Design review of a minibinder against a coagulation factor VIII-like target

Coagulation factor VIII-like target sequence: CSMPLGMESKSILNEQITASSWVDNVFATWSPFLARLNLKGRINAWRPEVDSTAEWLQVNFKKIVRVTGLITQGAKSAFTHMFVKEFSLSTSIDGQNWTSVLQHGEKQVFQGNHDYFQPVMNFLDVPFFAKYLRIHPLKWNKHIALRMEVLGCDNEQTDS

Starting minibinder sequence: MIIYEEPGEILILIKDGKNFFADYESDGVKFRLHFDKDGNWYLYKEGVLVLKSKDIRKVVKEAEKQNEELVDVLAEIVEYIKKNRN

All structures and binding outcomes described here were predicted by computer, and none was measured.

The first trial was p.Val73Ile, in the binder's second helix, where valine had only grazed target Ala78. Predicted affinity was higher, and this design became the baseline. Isoleucine packed against target Phe79, so its extra carbon probably extended the hydrophobic surface around that ring.

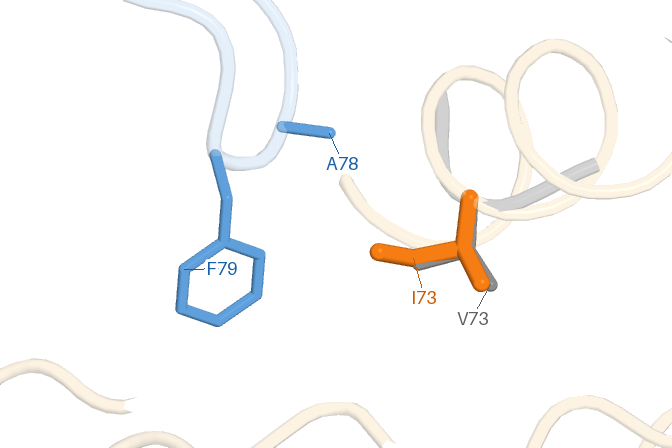
Substitution p.Val73Ile beside target Ala78 and Phe79, with the old side chain gray, the new one orange and target residues blue. Throughout, dashed lines are the polar contacts of just the one model drawn; some don't hold up in repeat predictions, and the text doesn't count them.

The second trial combined p.Glu9Lys + p.Val60Leu + p.Ile73Phe + p.Leu74Pro. Glu9 in the second strand and Ile73 had contacted target Phe79, while Val60 and Leu74, one on each helix, had lain against target Phe27. Computed binding went down sharply, and no reliable complex emerged. Proline may have disrupted the helix, though any of the four could have contributed.

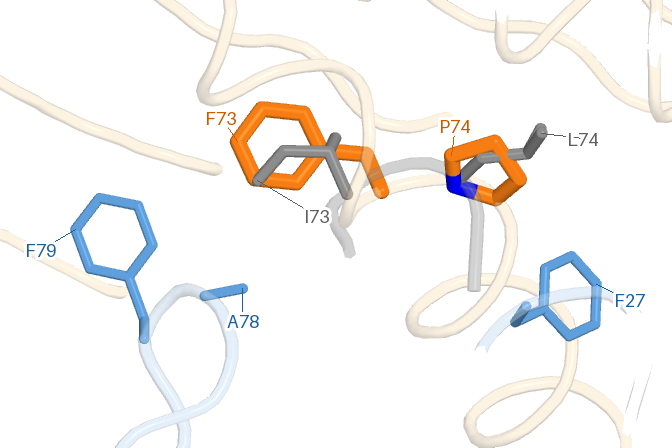
Substitutions p.Ile73Phe + p.Leu74Pro with target Phe27, Ala78 and Phe79.

In the first strand, p.Tyr4Leu + p.Glu5Asn replaced a ring that rested on target Phe79 and a neighbor that brushed it. The pair was predicted to be very damaging. Neither new residue kept a stable contact, and binder Glu6, Glu9 and Tyr24 also lost Phe79, although binder Glu76 gained it. Removing the aromatic wall may have let Phe79 shift out of its pocket.

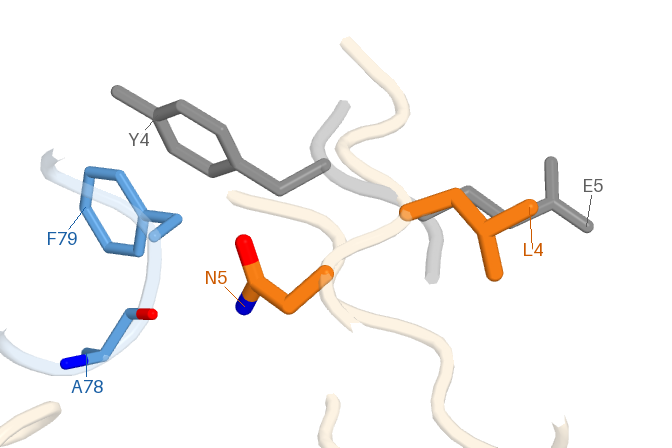
Substitutions p.Tyr4Leu + p.Glu5Asn near target Ala78 and Phe79, with the old binder overlaid on the new pose.

Next, p.Ile56Tyr altered a first-helix residue that had packed against target Phe27. Predicted affinity was much lower. Tyrosine met target Val26 instead, suggesting that its larger ring could not fit where isoleucine had supported Phe27.

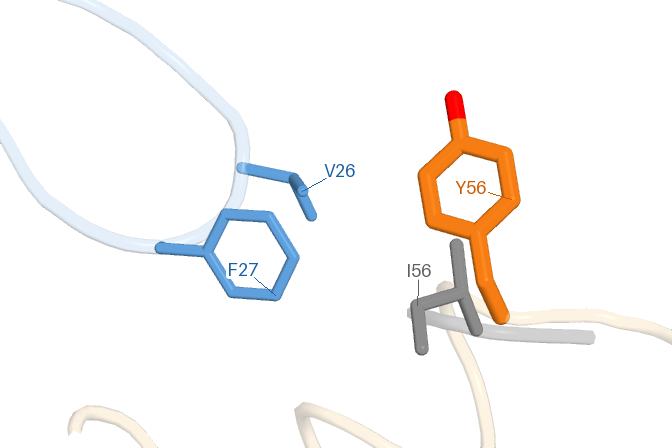
Substitution p.Ile56Tyr with target Val26 and Phe27.

The fifth trial was p.Glu6Phe + p.Glu9Trp + p.Ile10Tyr + p.Glu76Ser. Binder Glu6 had formed a salt bridge with target Lys76 and a hydrogen bond with His81, and, like Glu9 and more faintly Ile10, had touched Phe79. Binder Glu76, in the second helix, had contacted target Ala78 and hydrogen-bonded to Thr80. Computed binding fell steeply, leaving no dependable pose. Three added rings may have crowded the pocket while its polar anchors were removed.

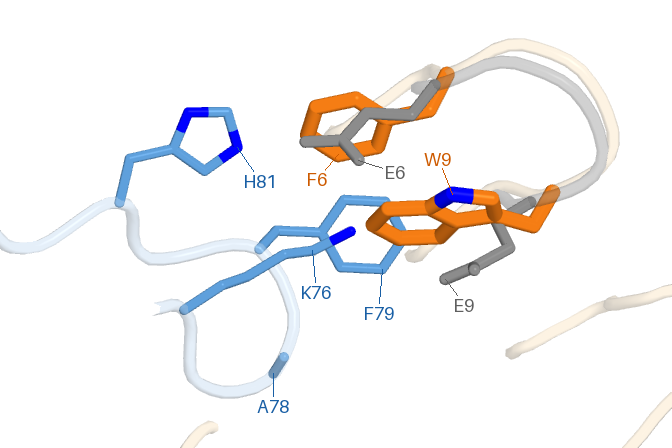
Substitutions p.Glu6Phe + p.Glu9Trp, overlaid on the earlier design's pose, with target Lys76, Ala78, Phe79 and His81.

In p.Ile10Gly + p.Glu69Lys + p.Asp72Asn + p.Ile73Val, the key residues replaced were second-helix Asp72, which had paired with target Arg42 and touched Ala78, and Ile73 beside Phe79. Ile10 and Glu69 had only skimmed the target. Predicted affinity was lower. Asparagine hydrogen-bonded to Arg42 without the salt bridge, valine retreated to Ala78, and binder Glu6 lost target His81 and Phe79. New contacts, including a salt bridge from binder Glu9 to target Lys76, apparently did not compensate.

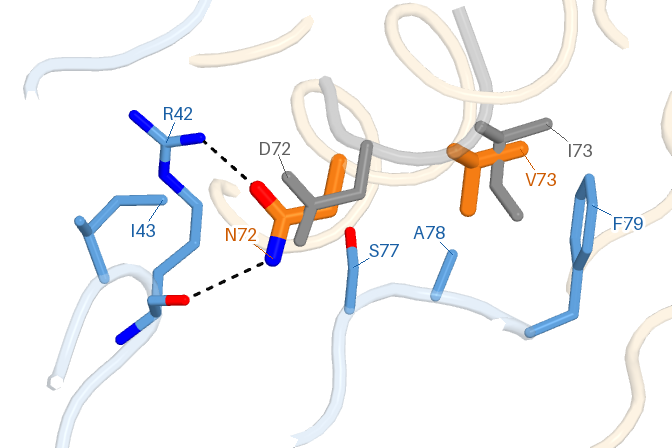
Substitutions p.Asp72Asn + p.Ile73Val with target Arg42, Ala78 and Phe79.

The seventh trial brought together p.Glu5Arg + p.Leu11Asn + p.Asp72Glu + p.Glu76Gln. Second-strand Leu11 had lain against target Phe79, with Glu5 at its fringe, while the two helix acids had engaged target Arg42 and Thr80. The set was predicted to be severely damaging, and the binder's placement was uncertain. Polar asparagine in a hydrophobic pocket was one plausible cause.

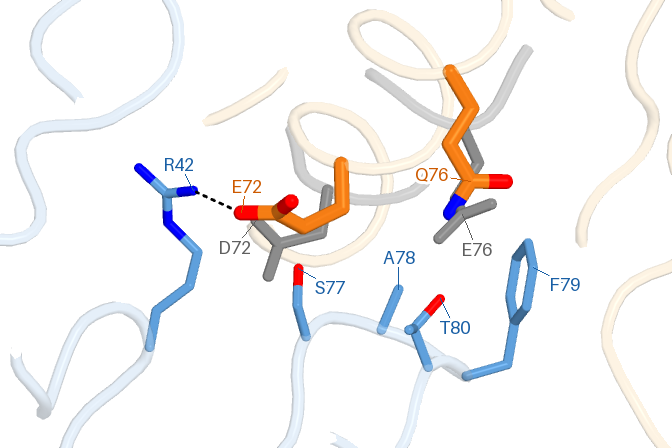
Substitutions p.Asp72Glu + p.Glu76Gln with target Arg42, Ala78, Phe79 and Thr80.

On its own, p.Glu5Ile changed the first-strand residue that just reached target Phe79. Computed binding went down. Isoleucine made no lasting contact with the target, and so small a change in contacts did not explain the result.

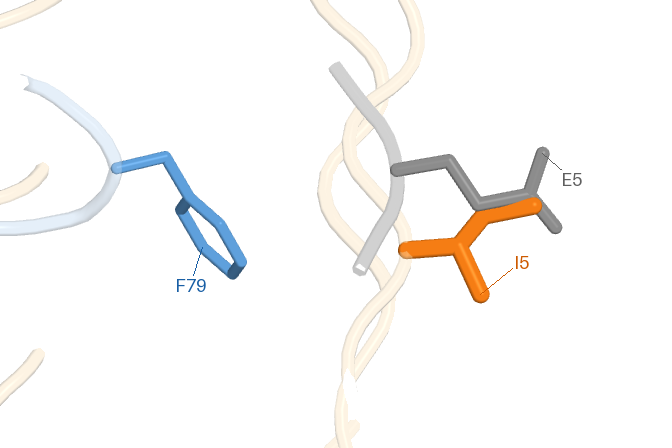
Substitution p.Glu5Ile near target Phe79.

The ninth trial, p.Glu6Gln + p.Glu9His + p.Glu68Asp + p.Glu76Leu, replaced both glutamates flanking target Phe79, a second-helix glutamate at the edge of Arg42, and the partner of Thr80. Predicted affinity dropped. Gln6 and His9 still packed on Phe79 and Asp68 still grazed Arg42, but the bonds to target Lys76, His81 and Thr80 were gone. Packing alone seemed unable to replace those polar links.

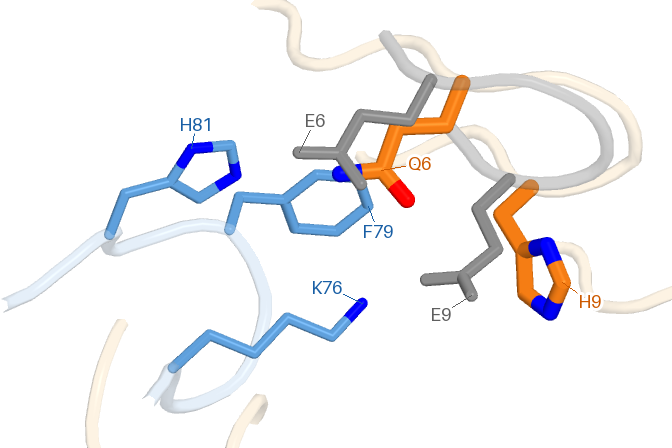
Substitutions p.Glu6Gln + p.Glu9His with target Lys76, Phe79 and His81.

With p.Glu6Asn + p.Glu9Tyr + p.Ile56Tyr + p.Arg57Lys, the same two strand glutamates changed alongside first-helix residues that had packed on target Phe27 and brushed Val26. Computed binding went far down, with no trustworthy pose. Tyr56 had already been very damaging in the prediction for it alone, and losing the salt bridge to target Lys76 may have added to that.

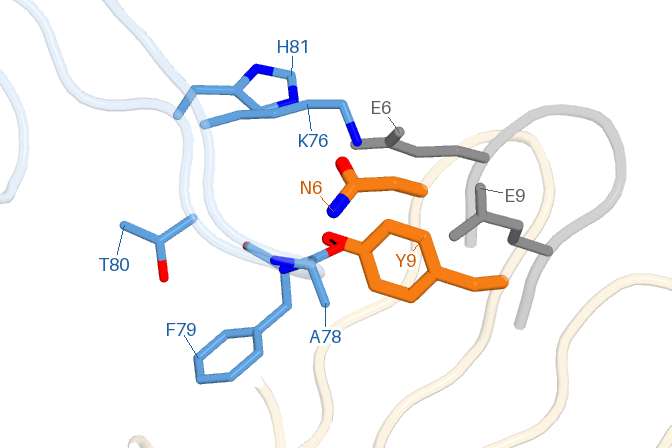
Substitutions p.Glu6Asn + p.Glu9Tyr with target Lys76, Phe79 and His81.

In the third strand, p.Tyr24Gly removed a side chain that had pressed against target Phe79. Predicted affinity was far lower. Glycine did not reach the target, and a new contact between binder Arg57 and target Val26 was evidently no substitute. The change probably opened the pocket and may have loosened the sheet.

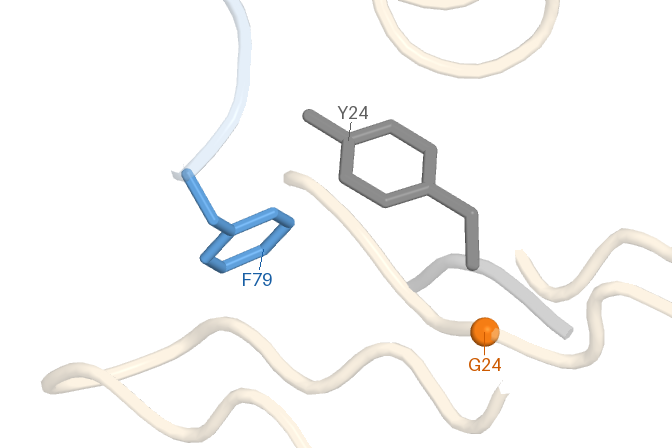
Substitution p.Tyr24Gly beside target Phe79.

The twelfth trial was p.Tyr4Arg + p.Glu6Gln + p.Glu68Gln + p.Ile73Met, covering three residues around target Phe79 and one skimming Arg42. It was predicted to be strongly damaging. Arg4, Gln6 and Met73 all touched Phe79, but Gln6 again lacked the bonds to target Lys76 and His81. Losing an aromatic ring and adding positive charge near Lys76 were plausible further costs.

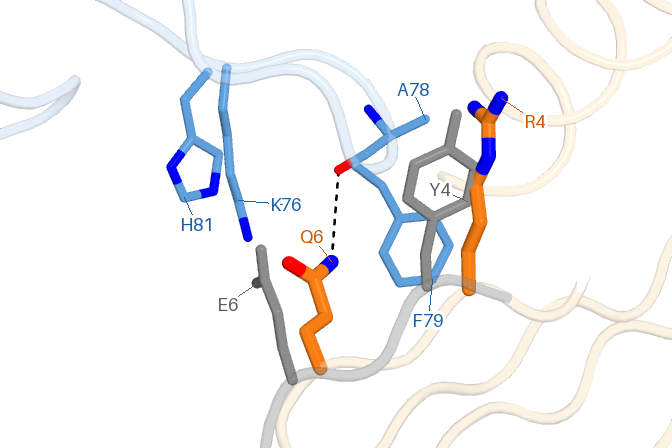
Substitutions p.Tyr4Arg + p.Glu6Gln with target Lys76, Ala78, Phe79 and His81.

In the second helix, p.Glu68Tyr + p.Glu69Lys replaced residues that had lightly touched target Arg42 and Ala78, respectively. Computed binding declined. Tyrosine packed against Arg42, but lysine made no steady contact and binder Glu6 lost its hydrogen bond to target His81. A more positive surface may have suited the neighborhood of Arg42 poorly.

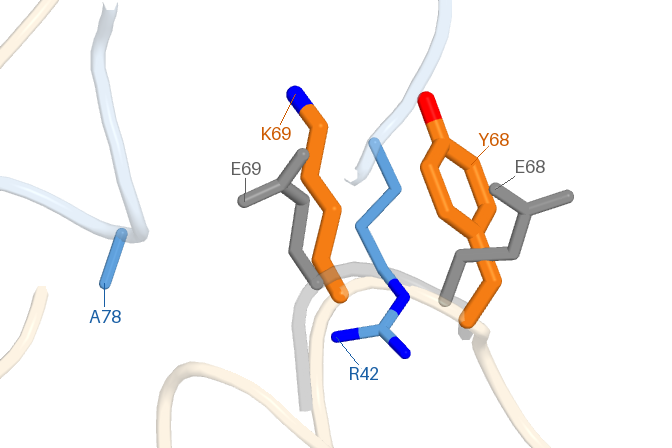
Substitutions p.Glu68Tyr + p.Glu69Lys with target Arg42 and Ala78.

In the same helix, p.Glu69Gln + p.Ile77Phe changed the residue skimming target Ala78 and one with no regular target contact. Predicted affinity was higher, and both substitutions entered the baseline. Gln69 only grazed target Arg42 and Phe77 stayed off the target, so their own contacts did not account for the gain. Altered packing within the binder was a possibility.

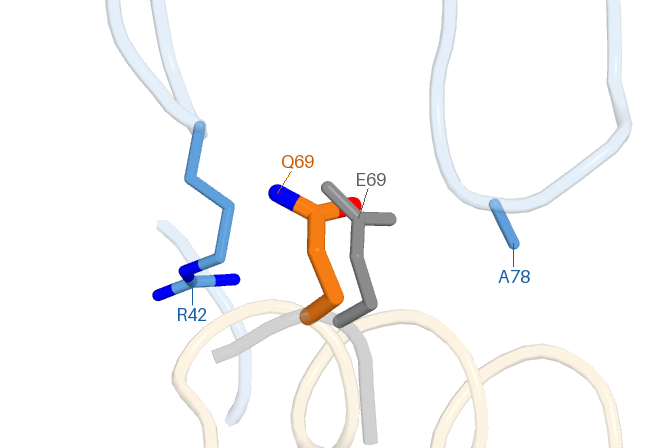
Substitution p.Glu69Gln with target Arg42 and Ala78.

The fifteenth trial was p.Glu6Asp + p.Leu11Phe + p.Glu68Gln + p.Asp72Arg. Glu6 and Leu11 had bordered target Phe79, Glu68 by now packed on target Arg42, and Asp72 held the salt bridge to it. Computed binding plunged, and no credible complex formed. Arginine facing arginine would be expected to repel, though a shorter acid at position 6 or a bulkier residue at 11 could also have mattered.

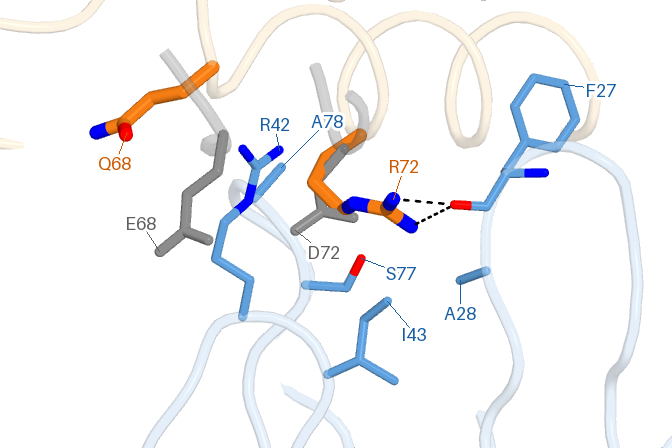
Substitutions p.Glu68Gln + p.Asp72Arg with target Phe27, Arg42 and Ala78.

Then came p.Tyr4Phe + p.Glu5Ser + p.Ser26Ile + p.Trp41Phe. Tyr4 had packed on target Phe79 and Glu5 had brushed it, while binder Ser26 and Trp41, in the third and fifth strands, had no persistent target contact. The set was predicted to be advantageous and became the baseline. Phe4 and Ser5 kept their predecessors' contacts, and the other two remained off the target. The tyrosine hydroxyl thus seemed dispensable, but the contacts did not reveal which substitution helped.

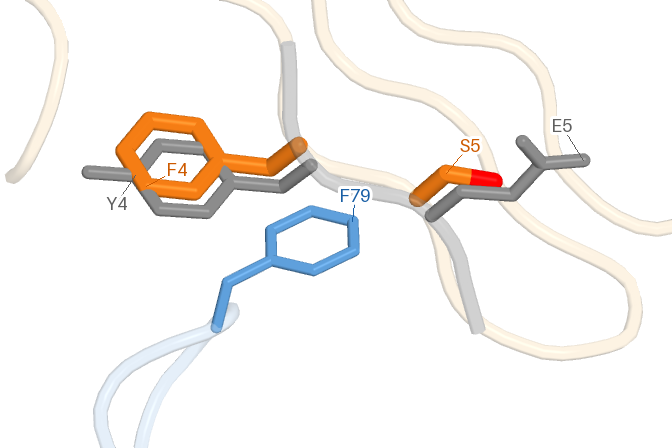
Substitutions p.Tyr4Phe + p.Glu5Ser beside target Phe79.

The seventeenth trial, p.Arg57Lys + p.Asp72Asn + p.Ile73Phe + p.Leu74Gln, replaced helix residues that had met target Val26 (lightly), Arg42, Phe79 and Phe27, respectively. Predicted affinity was much lower. All four new residues contacted those partners, but the salt bridges from binder position 72 to Arg42 and from Glu9 to target Lys76 disappeared, and binder Tyr24 lost Phe79. Bulky Phe73 may have displaced that ring, and polar glutamine was probably a poor neighbor for Phe27.

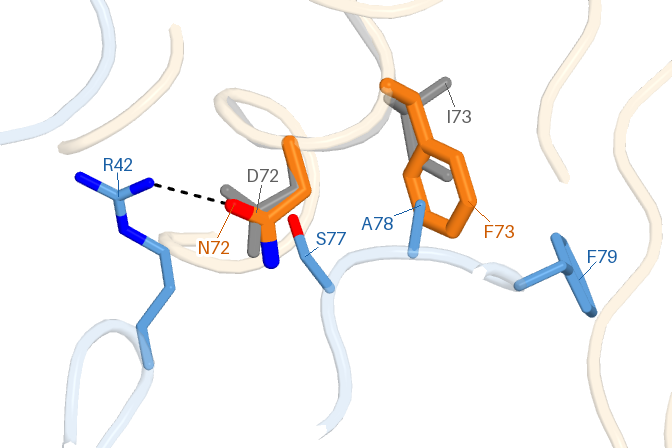
Substitutions p.Asp72Asn + p.Ile73Phe with target Arg42, Ala78 and Phe79.

The best design was the baseline from the sixteenth trial, carrying p.Tyr4Phe + p.Glu5Ser + p.Ser26Ile + p.Trp41Phe + p.Glu69Gln + p.Val73Ile + p.Ile77Phe. Its predicted affinity was far higher than that of the starting design, and its interface was modelled with confidence.

Final minibinder sequence: MIIFSEPGEILILIKDGKNFFADYEIDGVKFRLHFDKDGNFYLYKEGVLVLKSKDIRKVVKEAEKQNEQLVDILAEFVEYIKKNRN

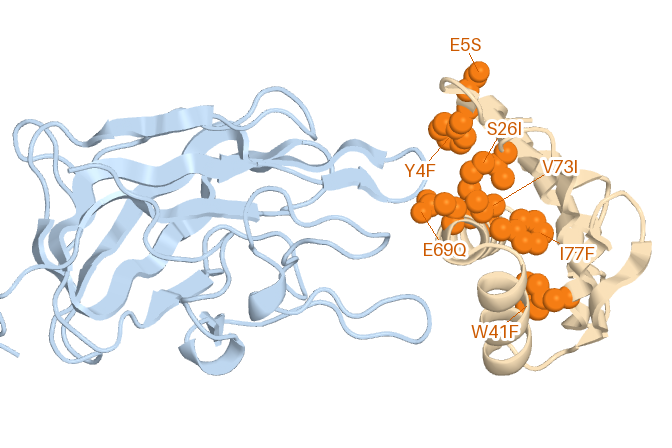
The whole final complex, with the target pale blue, the binder pale orange and side chains that differ from the start as orange spheres.

Overall, the predictions favored enclosing two phenylalanines on the target's loops. Phe79 was best served by aromatic residues at binder positions 4 and 24, leucine at 11 and isoleucine at 73. Phe27 sat among aliphatic side chains: binder Ile56, Val60, Val71, Leu74, Ala75 and Val78. Around these patches, the favored designs kept acids, with binder Glu6 and Glu9 facing target Lys76, Glu6 also reaching His81, Asp72 paired with target Arg42, and Glu76 bonded to target Thr80.

The predictions argued most directly against tyrosine at binder position 56, glycine at 24 and isoleucine at 5, each tested alone. Combined substitutions also suggested avoiding loss of those acids, positive charge near target Arg42 or Lys76, polar residues in either hydrophobic patch, and proline in the second helix.